The target is a bacterial endoribonuclease.

Target sequence: MEIVNPPGWAKPLGYNNGVKATGTFLAVAGQVGWDKDSKLVGDDFVKQFAQALQNVVDVVKAAGGKAENIVRLAIFIGSKDEYNASLKALGPEYRRIMGKHFPAMTCLQVAGFVEAGAKVEIEGFAVL

Starting nanobody, numbered sequentially along its chain: QVQLQESGGGLVQAGGSLRLSCAVSGSVDKIYDMGWYRQAPGKQREFVASIDDDGDTEYRDSVKGRFTISRDNAKNTVYLQMNSLKPEDTAVYYCNAYWEPFILRPGQYGYWGQGTQVTVSS

Structure prediction before any mutation:
């Protein structure tokens, strides 16, 4: 796996501009902040974010991989204001789940989620 | 509210050494990354070195082996020991710090010092 950032670009913070890898492609379906029984872990954004991210990693582990195999995350949030207000708390949760691994990423505010009560949905791609 | 203060710049002859310091003051939580950038006249600002909260370092290739970055987490201070200085190292050196991991923040986001001049004469 190779991290790709164009020379002379500003240092990315909490992501990388590209990830190049060869191997078996694994697409991970969008994960909301629910447990193994499809029950949301509450109404707290940070807890839902951490659970959603852990769910992505757990799918990768079920395929025989680990967090470092993730090449891309797409993060969909219900509120930019809530996300920005939560960054201090999100950082430690991200570090706990992903370590120092920062794939290519997208983060977008969306109009809503199919799952009622969801505040975040994360999909990913891995290369094993 | 948050301030970065560089010190240690100056005039030095080629082959000489300087030690830059940067202290972060103000109401801060944990600082994740601290680092140094430099900008010569007419050129873009370029990365020099960084050190994270675990002590992992990264260097621009042209300074590897000559420059050493270190930090004192208790003082929220980062240091750049610059040895074997060359005229090409002449620039304004800027300290930079982030105290949140900044998940998906724009790459220019963070806190910057005012800069300290380093001049290496031949």
């Amino acid at each position: 796996m190779e991290i790709v950032n164009p020379p002379g670009w500003a240092k990315p913070l909490g992501y990388n501009n590209g990830v190049k890898a060869t191997g078996t492609f694994l697409a991970v379906a969008g994960q909301v902040g629910w447990d193994k029984d499809s029950k949301l872990v509450g109404d707290d954004f940070v807890k839902q974010f951490a659970q959603a991210l852990q769910n992505v990693v757990d799918v990768v582990k079920a395929a025989g991989g680990k967090a470092e195999n993730i090449v891309r995350l797409a993060i969909f949030i219900g509120s930019k204001d809530e996300y920005n207000a939560s960054l201090k708390a999100l950082g430690p949760e991200y570090r706990r789940i992903m370590g120092k691994h920062f794939p290519a990423m997208t983060c977008l505010q969306v109009a809503g989620f199919v799952e009622a009560g969801a505040k975040v949905e994360i999909e990913g791609f891995a290369v094993l | 509210q948050v301030q970065l203060q560089e010190s240690g710049g100056g005039l030095v002859q080629a082959g000489g050494s300087l030690r830059l310091s940067c202290a972060v003051s103000g109401s801060v939580d944990k600082i994740y990354d601290m680092g140094w950038y430099r900008q010569a006249p007419g050129k873009q600002r370029e990365f020099v070195a960084s050190i994270d909260d675990d002590g992992d370092t990264e260097y621009r290739d042209s300074v590897k082996g000559r420059f050493t970055i270190s930090r004192d987490n208790a003082k929220n201070t980062v240091y750049l020991q610059m040895n074997s200085l060359k005229p090409e190292d002449t620039a304004v050196y800027y300290c930079n710090a982030y105290w949140e991991p900044f998940i998906l923040r724009p790459g220019q986001y963070g806190y910057w010092g005012q800069g300290t001049q380093v001049t290496v004469s031949s």

Every structure here is predicted, and every binding outcome is inferred from those structures, with nothing measured.

## Variant 1

Q: Binder D52 and D53, in CDR2, form salt bridges with target K100 and R95, respectively. What do the swaps D52R and D53Y do?

A: Predicted affinity falls, so the starting design remains the parent sequence. The variant has no reliable pose, probably because two acids are lost and arginine brings positive charge to a basic patch.

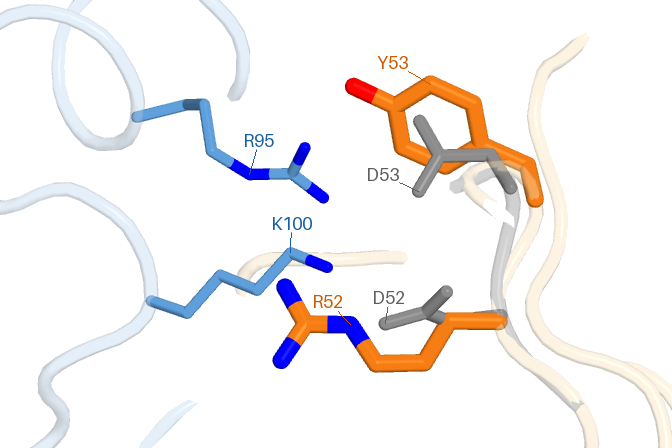
D52R and D53Y overlaid on the earlier pose, with old side chains gray, new ones orange, and target R95 and K100 blue. Throughout, dashed lines are the polar contacts of just the one model drawn; the text goes by what most predictions agree on, which may be fewer bonds.

## Variant 2

Q: In CDR3, binder F102 rests on target L13, and binder L104 on target Y15, M105 and C107. How do F102R and L104Y fare?

A: They are expected to enhance affinity, and both are kept. Y104 retains the leucine's contacts, adds target T106 and hydrogen-bonds to the backbone of target Y83. R102 lies against target L13 and F102, while binder I103 gains target L87. The added contacts may outweigh placing arginine near the positive target K11.

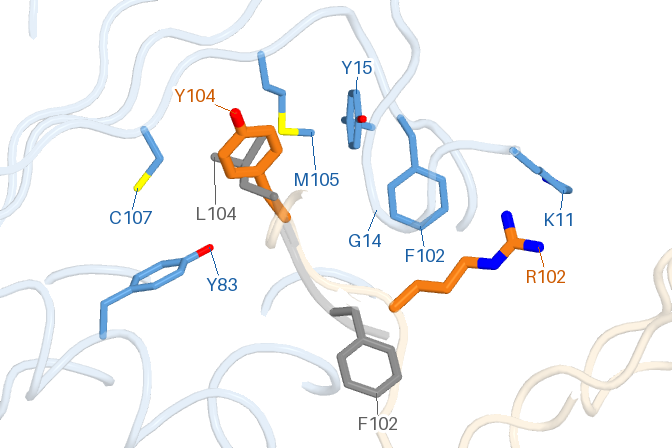
L104Y and F102R with target K11, G14, Y15, Y83, F102, M105 and C107.

## Variant 3

Q: Binder E100 leans on target K88, and its CDR3 neighbour P101 on target K88, G91 and P92. What follows from E100V and P101S?

A: Predicted affinity rises, making this the parent sequence. V100 meets target L87 and K88, while S101 keeps target G91 and P92 and hydrogen-bonds to R95. Either the nonpolar contact or the new bond could be responsible.

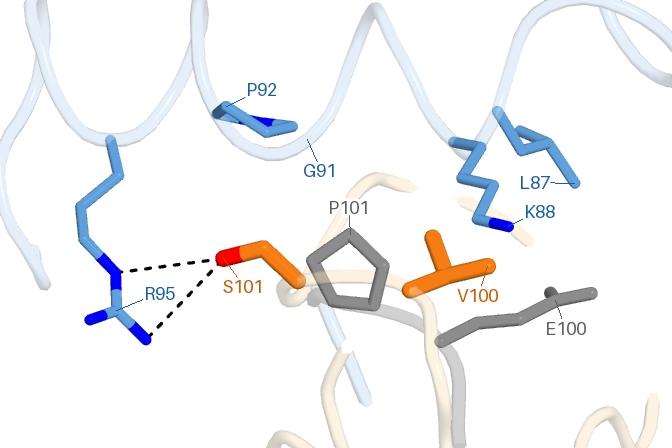
P101S and E100V with target L87, K88, G91, P92 and R95.

## Variant 4

Q: Binder D56 in CDR2 pairs with target K100, and I103 in CDR3 sits against target L87, L90, G91 and Y94. What about D56Q with I103M?

A: The variant is predicted to bind far more weakly. M103 adds target F49 and Y83, but Q56 only grazes K100, and binder S101 loses its hydrogen bond. Extra packing apparently cannot replace those polar interactions.

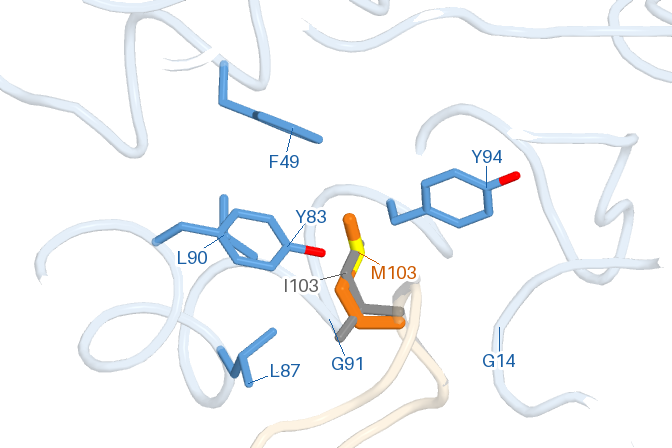
I103M with target G14, F49, Y83, L87, L90, G91 and Y94.

## Variant 5

Q: Binder D33 in CDR1 currently lacks a steady partner, D52 pairs with target K100, and D54 with target R95 and K100. Binder R102 touches target G14 and F102, near K11. What happens with D33G, D52E, D54N and R102L?

A: Predicted affinity falls sharply, and no dependable pose emerges. Disturbing the CDR2 acids is a plausible cause, though the four swaps cannot be separated.

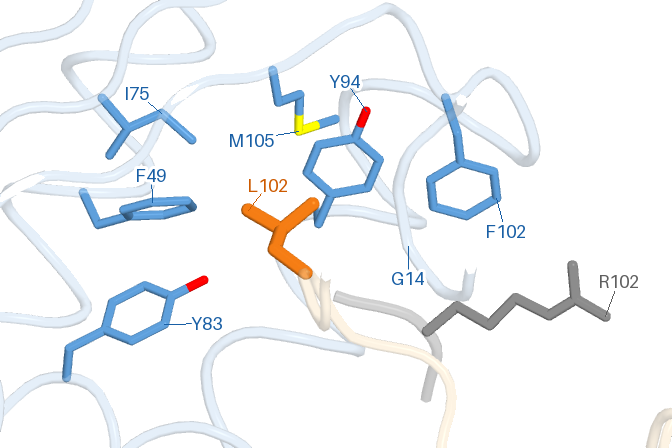
R102L overlaid on the earlier pose, with target residues including G14, Y94 and F102.

## Variant 6

Q: Suppose binder D33, without a stable contact, and D54, bridging target R95 and K100, both turn hydrophobic. What do D33L and D54F bring?

A: They are predicted to be very harmful. The binder cannot be placed with confidence, perhaps because phenylalanine cannot replace either salt bridge.

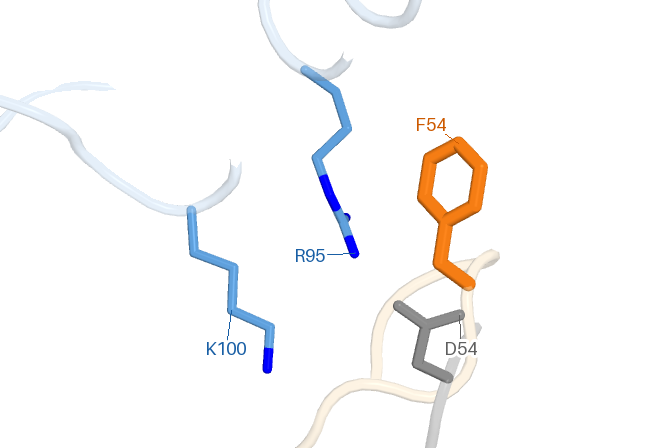
D54F with target R95 and K100.

## Variant 7

Q: Binder D54 pairs with target R95 and K100, and binder D56 with that same lysine. What if they become amides, through D54Q and D56N?

A: This is expected to reduce affinity greatly. The pose becomes uncertain, which suggests that the patch needs negative charge and that polarity alone is insufficient.

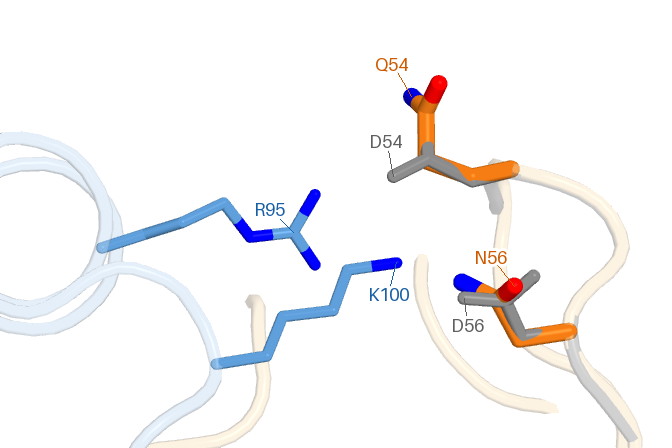
D54Q and D56N overlaid on the earlier pose, with target R95 and K100.

## Variant 8

Q: Binder S50 in CDR2 brushes target K11. In CDR3, S101 touches target G91 and P92 and bonds to R95, R105 skims target L13 and L87, and Q108 has no regular partner. How do S50L, S101D, R105G and Q108E turn out?

A: The variant is predicted to bind more tightly and becomes the parent sequence. D101 forms a salt bridge with target R95, while binder R102 regains target L13 and binder P106 meets target N84. L50 and G105 make only glancing contact, and E108 nothing steady. The new charge pair may help, but no swap is tested alone.

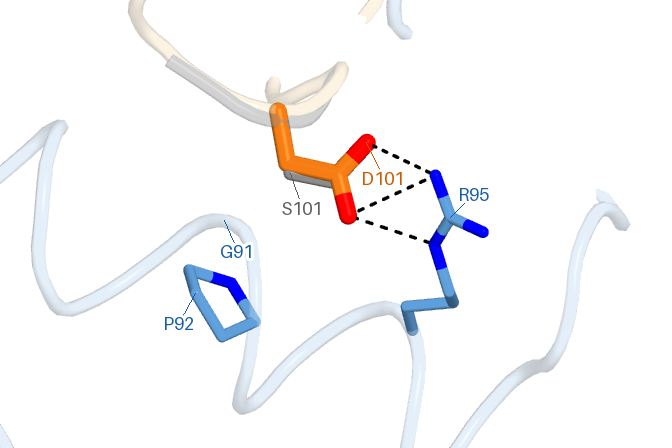
S101D with target G91, P92 and R95.

## Variant 9

Q: Binder D52 and D56 pair with target K100, binder V100 touches target L87 and K88, and binder R102 touches target L13 and F102. What comes of D52S, D56Y, V100G and R102F?

A: Predicted affinity drops steeply. No trustworthy pose remains, plausibly because K100 loses two partners and glycine gives up the valine's packing.

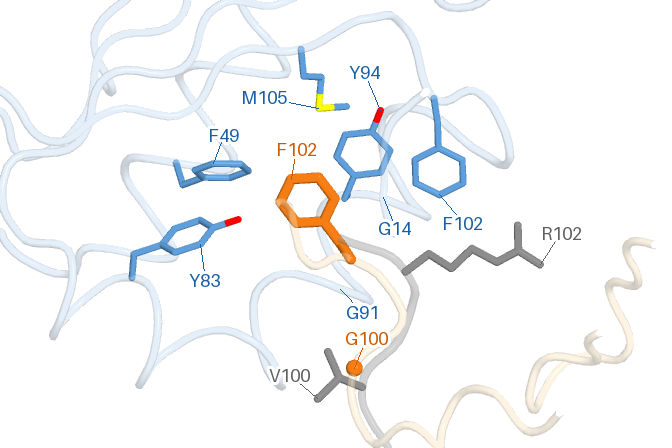
R102F and V100G with target residues including G14, G91, Y94 and F102.

## Variant 10

Q: Binder D33 has no lasting contact, and L50 just reaches target K11 and L13. Where do D33E and L50S lead?

A: They are expected to reduce affinity. Yet E33 gains a salt bridge and S50 a hydrogen bond, both with target K11, and CDR3 adds packing on target R95 and G14. The contacts do not explain this result.

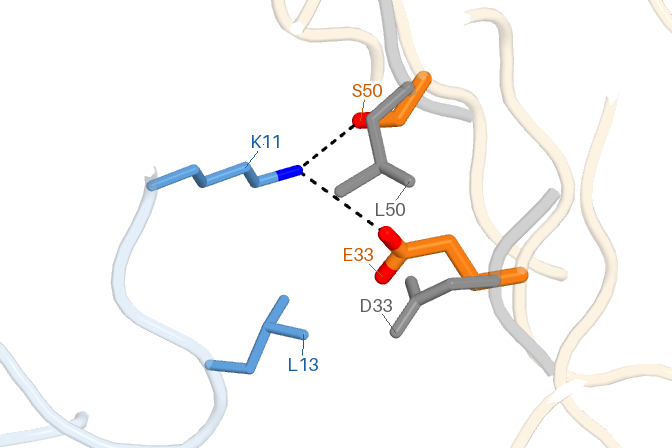
L50S and D33E with target K11 and L13.

## Variant 11

Q: In CDR3, binder W99 lies on target K88, and binder P106 on target N84. What is the effect of W99D and P106A?

A: The pair is predicted to be helpful and joins the parent sequence. D99 forms a salt bridge with K88 as binder D29 loses its own. A106 grazes target L87, which binder I103 no longer rests on. An acid may suit the lysine better than tryptophan does, though P106A could also contribute.

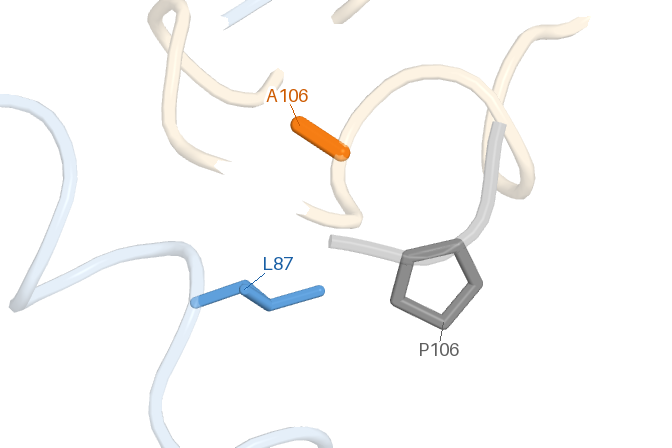
P106A with target L87, the old binder overlaid on the new pose.

## Variant 12

Q: Binder E58 in CDR2 pairs with target K11, and binder I103 nestles against target F49, L90, G91 and Y94. How does E58L with I103F compare?

A: It is predicted to bind much more weakly. L58 still touches K11 but cannot pair with its charge, and F103 adds target Y83 and L87. The lost salt bridge, the ring's bulk or both may be responsible.

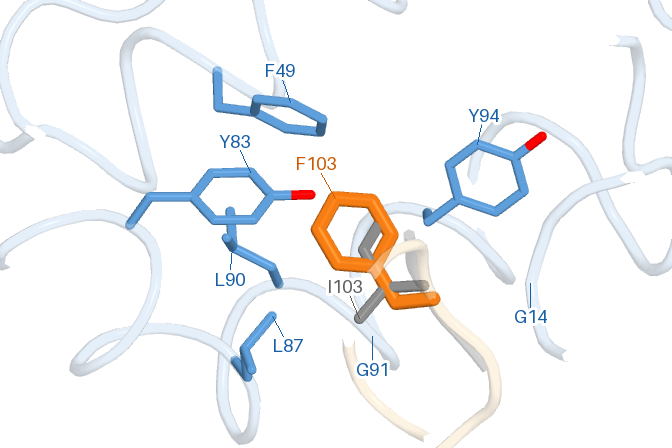
I103F with target G14, F49, Y83, L87, L90, G91 and Y94.

## Variant 13

Q: Binder Y32 in CDR1 lightly touches target P92 and R95, while binder D56 pairs with target K100. What do Y32Q and D56W change?

A: Predicted affinity falls a long way. Q32 only brushes R95, W56 scarcely reaches K100, and binder R102 loses target L13. The missing salt bridge is again a likely cause.

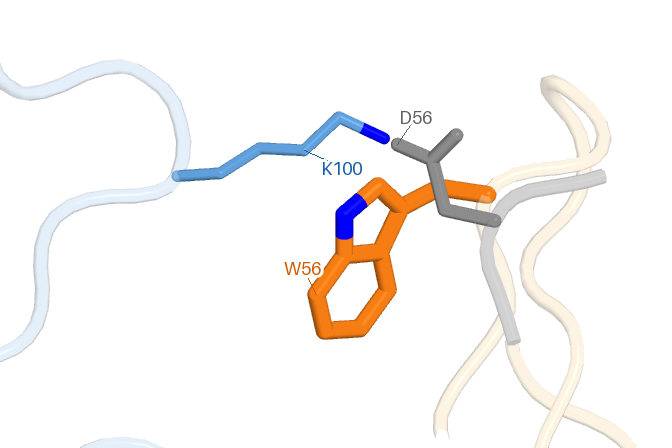
D56W with target K100.

## Variant 14

Q: Binder V100 contacts target L87 and K88, while binder D101 touches target G91 and pairs with R95. What if both grow, through V100W and D101E?

A: The swaps are predicted to be harmful. W100 keeps K88 but loses L87, which binder I103 regains. E101 keeps its salt bridge and adds packing on target P92 and R95, but binder D53 loses its bridge to R95. The longer acid may compete with CDR2 for that arginine.

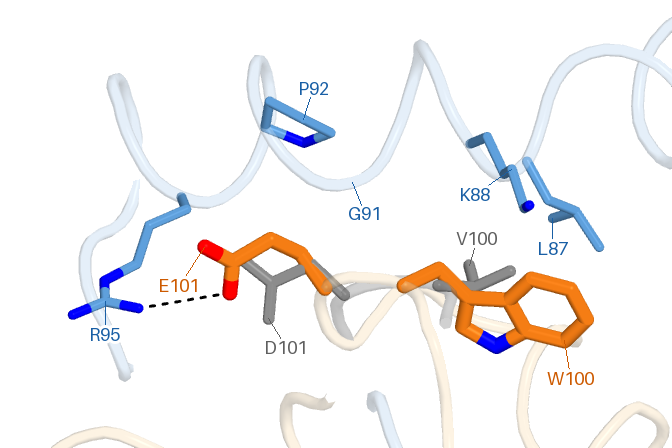
D101E and V100W with target L87, K88, G91, P92 and R95.

## Variant 15

Q: Binder E58 and D101 pair with target K11 and R95, respectively. Binder R102 touches target L13 and F102, and binder I103 touches target F49, L90, G91 and Y94. What about E58D, D101A, R102F and I103V?

A: Predicted affinity is essentially unchanged, and the parent sequence stays. D58 keeps the salt bridge, and binder F102 keeps the arginine's packing. A101 loses the bridge to R95, and V103 loses F49. These contacts may be dispensable, or another swap may offset their loss.

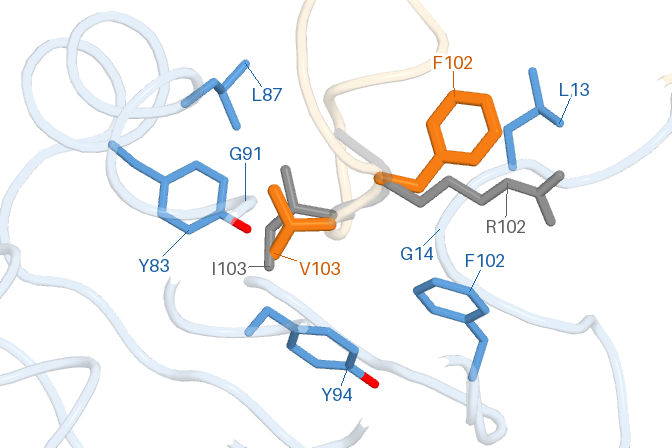
I103V and R102F with target L13, G14, Y83, L87, G91, Y94 and F102.

## What the predictions favor

Variant 11 is the best design, predicted to bind far more tightly than the start, with a confidently modelled interface. It carries S50L, W99D, E100V, P101D, F102R, L104Y, R105G, P106A and Q108E.

Final sequence: QVQLQESGGGLVQAGGSLRLSCAVSGSVDKIYDMGWYRQAPGKQREFVALIDDDGDTEYRDSVKGRFTISRDNAKNTVYLQMNSLKPEDTAVYYCNAYDVDRIYGAGEYGYWGQGTQVTVSS

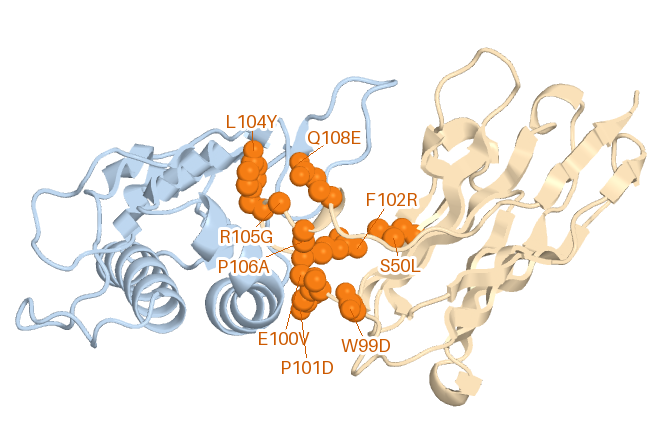
The final complex, with the target pale blue, the binder pale orange and side chains that differ from the start as orange spheres.

The predictions favor acids facing the target's basic residues. Binder D52, D53, D54 and D56 gather around target R95 and K100, and every variant that alters this cluster has lower predicted affinity. Acids at binder 58 and 99 pair with target K11 and K88. Aspartate at 101 also reaches R95, though it appears more replaceable.

CDR3 supplies the packing. The favored side chains are valine at 100 against target L87 and K88, arginine or possibly phenylalanine at 102 against target L13 and F102, and a compact branched residue at 103 against target L90, G91 and Y94. Tyrosine at 104 covers target Y15, M105 and C107 while bonding to the backbone of Y83.

The predictions argue against neutralizing or reversing the CDR2 charges. More tentatively, since those swaps come with others, they disfavor methionine or phenylalanine at 103 and tryptophan or glycine at 100.